# Reading a Minibinder Interface on a Bursaphelenchus Globin

We start with a 94-residue minibinder that lays two helices and an acidic tail across its target, a globin domain-containing protein from Bursaphelenchus. Every structure and binding outcome here is computed, not measured.

The target: MANREILLKSLEFMPLTREGEKQGVEIYKYSFNHLPAMMPFYHLAEGFTGDSAITSDRFQKLGYKLSLAVHLMANIADQPDTLKAYAREQVLRHISRKVSPRLFRSFFDVLTDWMATKTEITAEMRKEWANLADIYSNEAVSYADELGLVFEENGPPKGA

The starting binder: MIEDIENMSDEEFEEFKKEIKDKSVDELMKIAAELIKRLKSLGQLRAVYDLLEVVREKALKENDPEKLKKLIDLYQKLIKAFAEFLAYDDYEED

Predicted structure:
């Protein structure tokens, strides 16, 4: 179980205001630059980079959603059964993307690294994000295995 | 009220959150059902998040087992709706 108060404190630099929610697109920029294995799942135009995300209407909308999702995960972090149910729902809603479970876990490391460029992220905060990430990602992997899902060898889902 | 959520300012969201804190469990269930049914915008998604926080706070203080069960069921419905909307990407049509 991850510590809800510590996680929510780490997110104070990006409050759920109209202005604060805009920082979600920066997470996509950072993620594409530091975890490019994510990019094929988004069906991007040739030459698209993390910098391209900043001016993309699509990624501004996705970034806003990601900001809310990051806050949601922190908010429910003290309820492992709820967090696991959320992870299972995310697997169901992303079946067609066939995203590797390793990318789920790696995303949280990228997220905390990005957060550290914006605010002080203590060792305790990193530990609690790692605890949340393990619970979320292990359940996502376990559920994907239960569903018999196969991850594409080249990453991008064809025709998705 | 719910019809104008997508255009609400941060101050209006704070007023919304304040108003729903005083609602009964049954009123919250009605608000949540309408919000989930009409969920199409990022402002409405933020309203779902605000409602999640209020429902959580009420559940932590609720001593009546029947009301607590309703709050827990509502909390789970809101999380499911939140997760469904998050997966939607206009570029990822089906």
């Amino acid at each position: 179980m991850a510590n809800r108060e510590i996680l929510l404190k780490s997110l104070e630099f990006m409050p759920l205001t109209r202005e604060g929610e805009k920082q979600g697109v920066e997470i996509y920029k950072y993620s594409f630059n530091h975890l490019p294995a994510m990019m094929p799942f988004y069906h991007l135009a040739e030459g698209f980079t993390g910098d391209s995300a900043i001016t993309s209407d699509r990624f501004q909308k996705l970034g806003y959603k990601l900001s809310l999702a990051v806050h949601l995960m922190a908010n429910i972090a003290d309820q492992p059964d709820t967090l696991k149910a959320y992870a299972r729902e995310q697997v169901l809603r992303h079946i067609s993307r066939k995203v590797s479970p390793r990318l789920f876990r790696s995303f949280f490391d990228v997220l905390t690294d990005w957060m550290a460029t914006k605010t002080e992220i203590t060792a305790e905060m990193r530990k609690e994000w790692a605890n949340l990430a393990d619970i979320y990602s292990n359940e996502a992997v376990s559920y994907a295995d239960e569903l018999g899902l196969v991850f594409e060898e080249n990453g991008p889902p064809k025709g998705a | 009220m719910i019809e104008d959520i997508e255009n609400m300012s941060d101050e209006e969201f704070e007023e919304f959150k304040k108003e729903i804190k005083d609602k009964s469990v049954d009123e919250l269930m009605k608000i949540a059902a309408e919000l989930i049914k009409r969920l199409k915008s990022l402002g409405q998604l933020r309203a779902v998040y605000d409602l999640l926080e209020v429902v959580r706070e009420k559940a932590l203080k609720e001593n009546d087992p029947e009301k607590l069960k309703k709050l827990i069921d509502l909390y789970q419905k809101l999380i499911k709706a939140f997760a469904e909307f998050l997966a939607y990407d206009d570029y990822e049509e089906d």

The binder's fourth and fifth helices set Leu45, Tyr49 and Phe82 against a hydrophobic patch around target Leu68 and Leu72. Its tail runs past target Arg58, Lys61, Lys65 and Arg97. We compare each mutant with the template, meaning the best design so far.

## 1. Positions 86 and 92

When we introduce glutamate in place of Leu86 and aspartate in place of Glu92, the predicted complex is tighter. In the tail, Glu86 keeps leucine's contacts with target Lys65 and Ala69 and adds a hydrogen bond to target Gln90. Asp92 turns simple contact with target Arg97 into a salt bridge. Either could be responsible, and both enter the template.

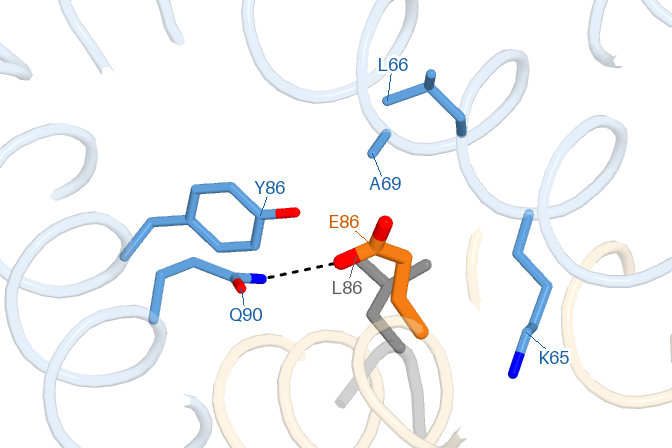
Glutamate in place of Leu86, with the old side chain gray, the new one orange, and target residues including Lys65, Ala69 and Gln90 blue. Dashes in these pictures mark polar contacts in a single prediction; the description keeps to bonds found in a majority of the models.

## 2. Positions 45 and 56

Carrying alanine in place of Leu45 and lysine in place of Arg56, the binder is predicted to bind worse than the template. On the fourth helix, Leu45 rests against target Lys65 and Leu68, while alanine hardly reaches the latter. Lys56 preserves the salt bridge to target Asp78, so lost packing is the likelier cause.

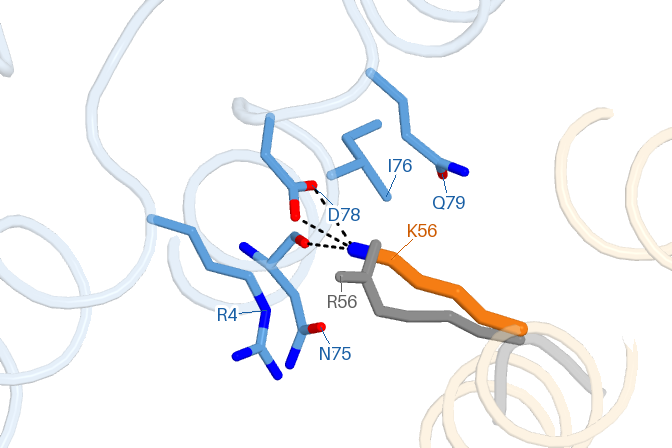
Lysine in place of Arg56, near target Asn75, Asp78 and Gln79.

## 3. Position 53

Asparagine in place of Glu53, set against the template, gives a tie in predicted binding. The hydrogen bond from this fourth-helix position to target Asn75 fades to a glancing contact, suggesting that it contributes little. We keep the template.

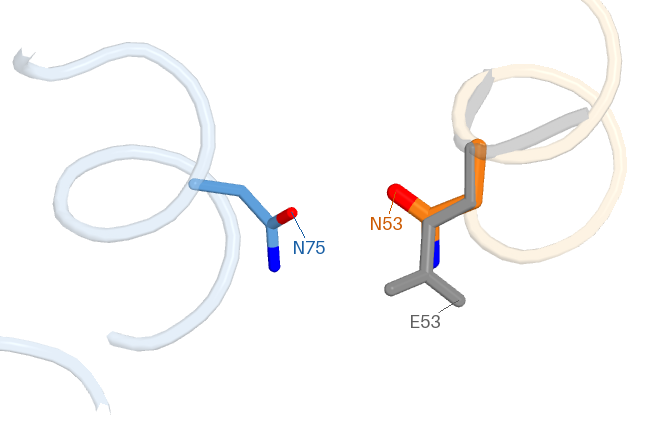
Asparagine in place of Glu53, beside target Asn75.

## 4. Positions 53 and 56

With tyrosine in place of Glu53 and glutamine in place of Arg56, the modelled complex is weaker. Tyrosine only brushes target Arg4 and Asn75. Glutamine hydrogen-bonds to the backbone of target Asn75 but, being neutral, gives up the salt bridge to Asp78, which may be the cost.

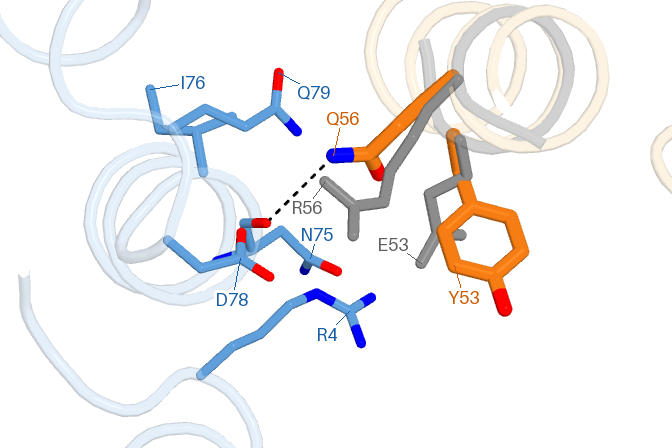
Glutamine in place of Arg56 and tyrosine in place of Glu53, near target Arg4, Asn75 and Asp78.

## 5. Positions 49 and 53

Given proline in place of Tyr49 and glutamine in place of Glu53, the binder is expected to bind far worse. Tyr49 covers target Leu16, His71 and Leu72, whereas proline keeps only Leu16, and both edited positions lose their hydrogen bonds to target Asn75. Proline also tends to disrupt helices, so it is our main suspect.

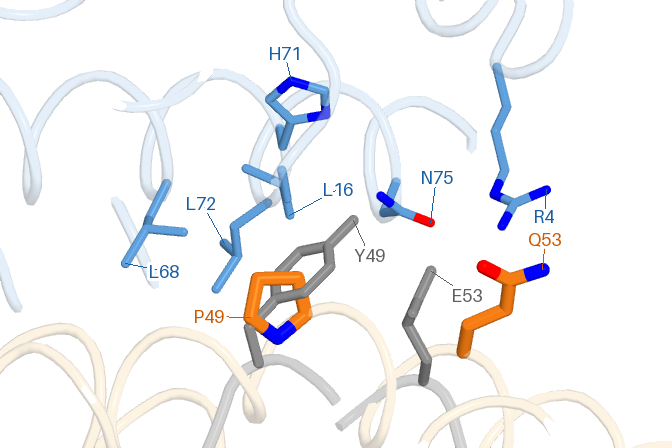
Proline in place of Tyr49 and glutamine in place of Glu53, with target Leu16, His71, Leu72 and Asn75.

## 6. Positions 46 and 89

Compare methionine in place of Arg46 and glutamate in place of Asp89 with the template, and the predicted advantage goes to the template. Methionine loses arginine's hydrogen bond to the backbone of target Leu16 and most of its contact with Leu68. The new glutamate bridges to target Arg97 as well as Arg58, but binder Asp90 lets go of target Lys61. Either edit could be at fault.

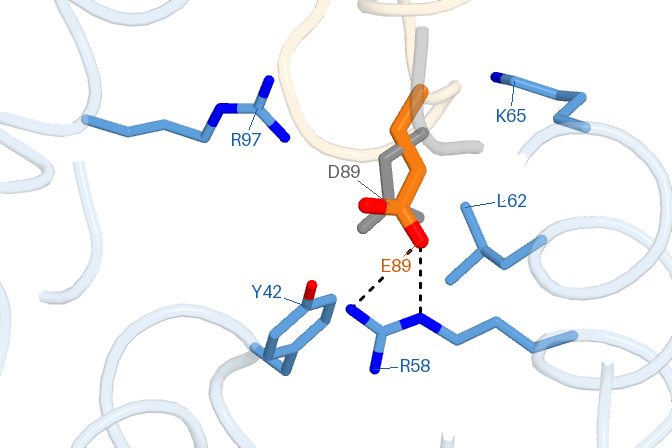
Glutamate in place of Asp89, near target Arg58, Leu62 and Arg97.

## 7. Positions 2 and 90

When we put alanine in place of Ile2 and serine in place of Asp90, predicted binding is about the same. Position 2, on the first helix, makes no lasting target contact either way. Serine removes both a salt bridge to target Lys61 and a like-charge approach to target Asp57, effects that may cancel. Neither edit is kept.

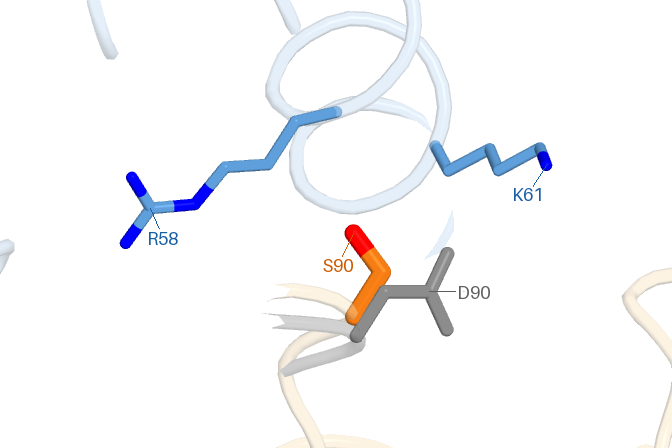
Serine in place of Asp90, with target Arg58 and Lys61.

## 8. Positions 56 and 88

Carrying lysine in place of Arg56 and lysine in place of Tyr88, the binder is predicted to bind like the template, which we retain. Lys56 again pairs with target Asp78, and position 88 holds target Lys65 through its backbone, which lysine can also do. This points back to Ala45 as the second mutant's problem.

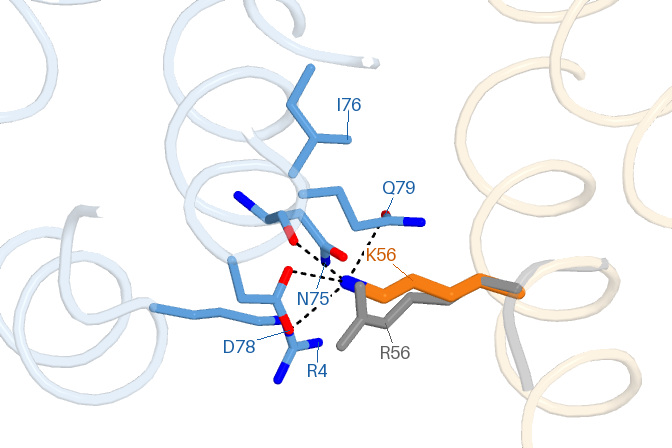
Lysine in place of Arg56, among target Arg4, Asn75, Asp78 and Gln79.

## 9. Positions 84 and 85

Serine in place of Glu84 and threonine in place of Phe85, versus the template: predicted binding favors the template. Here, where the fifth helix meets the tail, serine forfeits a salt bridge to target Arg93. Threonine keeps the backbone hydrogen bond to target Lys65 but loses the ring's packing there. Both losses plausibly matter.

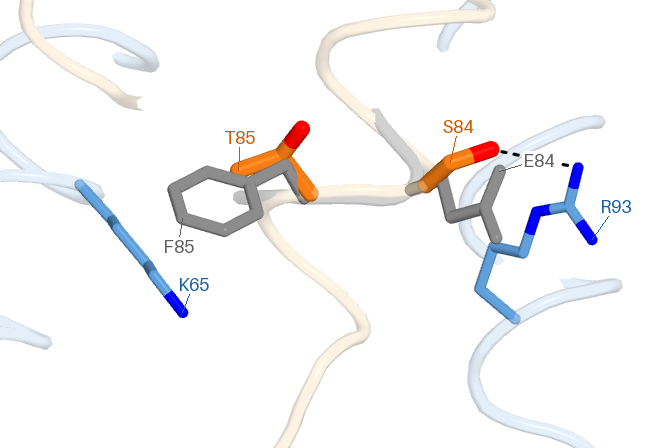
Threonine in place of Phe85 and serine in place of Glu84, beside target Lys65 and Arg93.

## 10. Positions 42 and 43

With proline in place of Leu42 and tyrosine in place of Gly43, the computed complex is tighter. Glycine has no stable partner, but tyrosine lies against target Arg18 and Tyr64 and hydrogen-bonds to Arg18 and Glu21. Proline, early in the fourth helix where it is probably easier to accommodate, keeps target Tyr64 and trades Lys61 and Lys65 for Leu68.

The pose shifts too, and binder Glu53 now pairs with target Arg4. We cannot divide the credit, and both edits join the template.

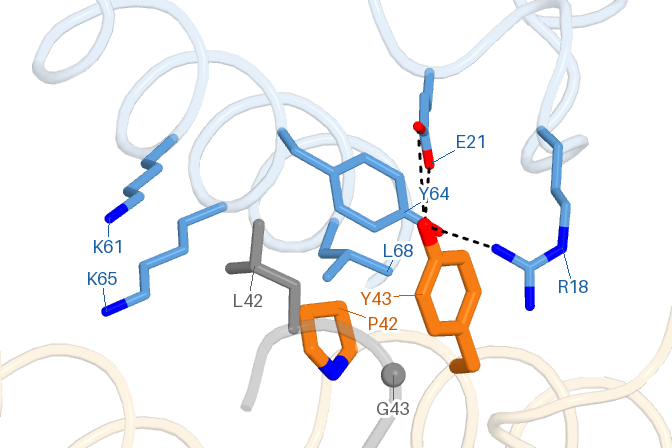
Proline in place of Leu42 and tyrosine in place of Gly43, with target Arg18, Glu21, Tyr64 and Leu68.

## 11. Position 56

Bearing histidine in place of Arg56, the binder is predicted to bind far worse. Histidine hydrogen-bonds to target Arg4 and Asp78, but the salt bridge to Asp78 and the bond to Asn75's backbone disappear. Farther away, binder Pro42 and Tyr43 lose contacts too. Histidine is shorter and mostly neutral, so we infer that this site needs reach and positive charge.

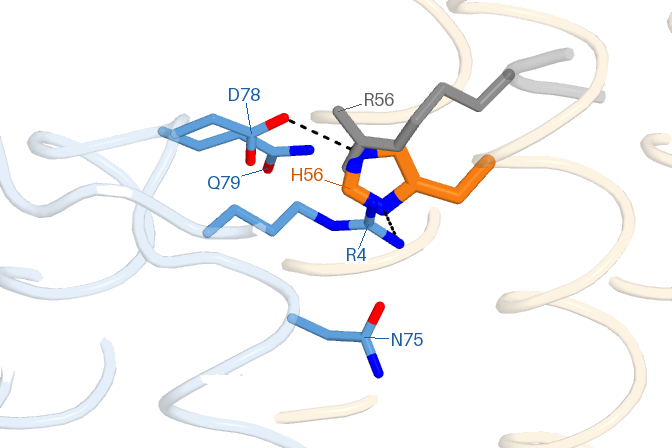
Histidine in place of Arg56, near target Arg4, Asn75 and Asp78.

## 12. Positions 6 and 83

Weigh methionine in place of Glu6 and methionine in place of Ala83 against the template, and the template has a large predicted advantage. The binder's backbone at positions 6 and 8 releases target Arg18. On the fifth helix, Met83 extends beyond alanine's partner, target Glu89, to Tyr86, Gln90 and Arg93. That bulk may crowd the interface, or the lost hydrogen bonds may dominate.

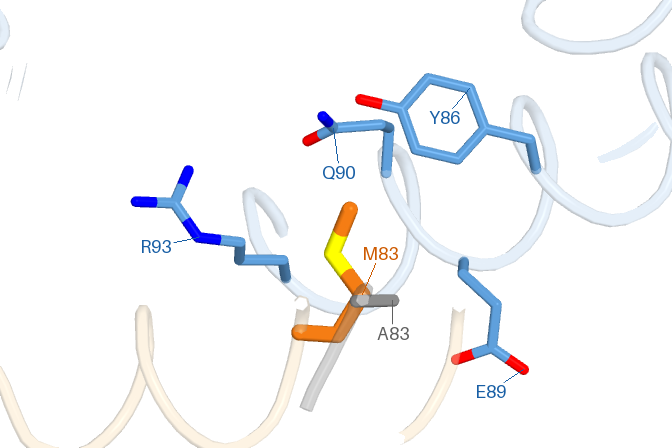
Methionine in place of Ala83, with target Tyr86, Glu89, Gln90 and Arg93.

## 13. Positions 53 and 75

When we introduce aspartate in place of Glu53 and asparagine in place of Tyr75, the predicted complex is weaker. Yet aspartate keeps the salt bridge to target Arg4, and asparagine, on the fifth helix, still meets target Ile76 and Gln79, even hydrogen-bonding to the latter. The contacts do not explain this one.

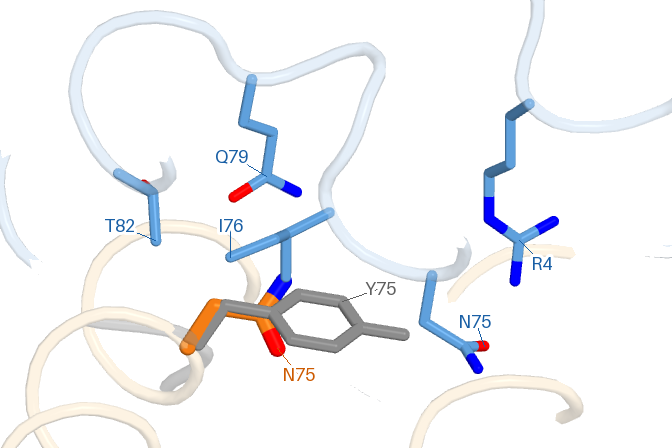
Asparagine in place of Tyr75, near target Ile76 and Gln79.

## 14. Positions 53 and 75 again

Carrying leucine in place of Glu53 and isoleucine in place of Tyr75, the binder is expected to bind far worse. Leucine cannot form the salt bridge to target Arg4. Isoleucine keeps target Ile76 but exchanges Gln79 for Thr82, and binder Arg56 loses its bond to target Asn75. Purely hydrophobic side chains may suit this polar region poorly.

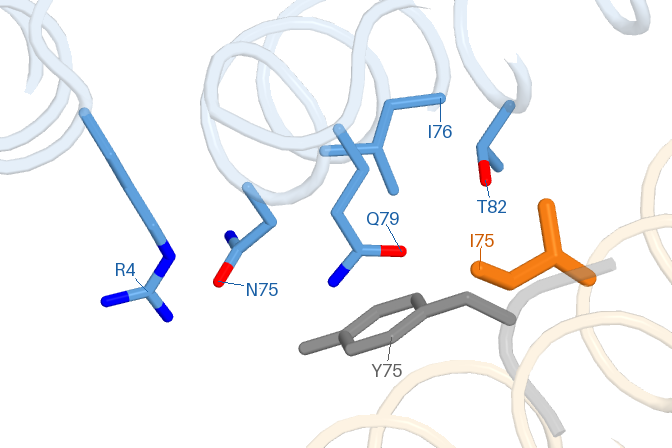
Isoleucine in place of Tyr75, with target Ile76, Gln79 and Thr82.

## 15. Positions 56 and 72

Tyrosine in place of Arg56 and leucine in place of Ile72, versus the template: the prediction favors the template by far. In the template, Arg56 pairs with target Asp78 and Ile72 touches target Gln79. The mutant cannot be placed reliably, so we have no new contacts to read. Losing the positive charge is a reasonable guess.

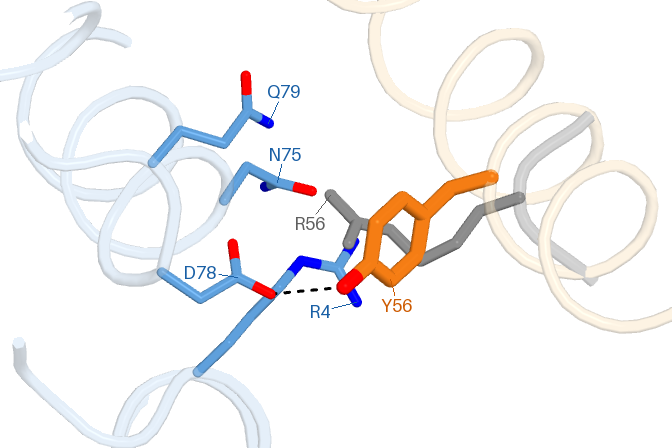
Tyrosine in place of Arg56, with target Arg4, Asn75, Asp78 and Gln79.

## 16. Position 86

With lysine in place of Glu86, the modelled complex is tighter. By now Glu86 hydrogen-bonds to target Tyr86 and Gln90 and bridges to Arg93, while lysine merely grazes target Lys65, so the local contacts offer no explanation. Elsewhere, binder Phe82 and Ala87 gain contacts with target Lys65, and binder Tyr88 hydrogen-bonds to target Glu21. Perhaps the tail settles better. We keep the edit.

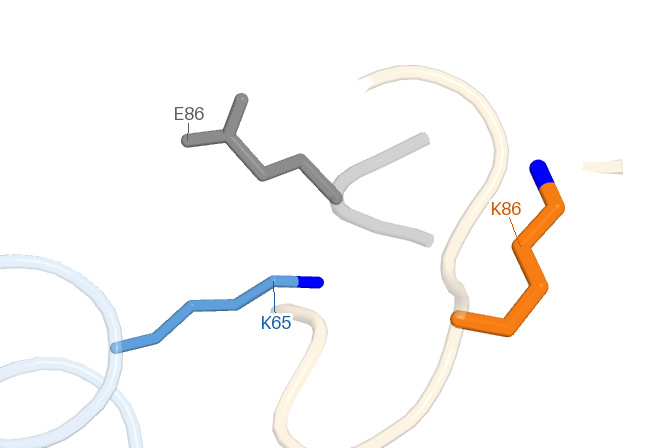
Lysine in place of Glu86 beside target Lys65, with the old binder laid onto the new pose.

## What this target wants

That last mutant is our best design: MIEDIENMSDEEFEEFKKEIKDKSVDELMKIAAELIKRLKSPYQLRAVYDLLEVVREKALKENDPEKLKKLIDLYQKLIKAFAEFKAYDDYDED

It differs from the start by Pro42, Tyr43, Lys86 and Asp92. Its interface is confidently modelled, and its predicted binding is far better.

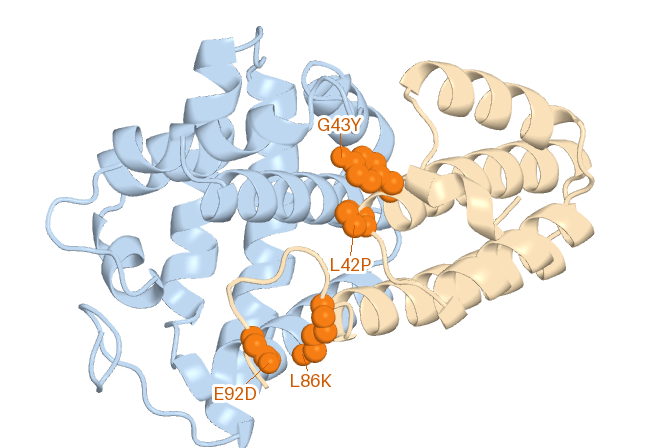
The final complex, target pale blue and binder pale orange, with side chains that differ from the start as orange spheres.

So what do the predictions favor? At the center, they favor large hydrophobic side chains over target Leu68 and Leu72: binder Leu45 and Tyr49, alongside the untested Phe82. At one end of the fourth helix, they favor Pro42 and Tyr43 together, facing target Tyr64, Arg18 and Glu21. Toward the other, position 56 needs a long, positive side chain for target Asp78, either arginine or apparently lysine.

Paired edits also argue for keeping binder Arg46, Tyr75, Glu84 and Phe85, a small residue at 83, and Glu53 once it reaches target Arg4. The favored tail is acidic toward the target's arginines, although position 86 does better with lysine than glutamate. The predictions warn against proline at 49, against neutral residues at 56, and against assuming that a side chain with more contacts makes a better binder.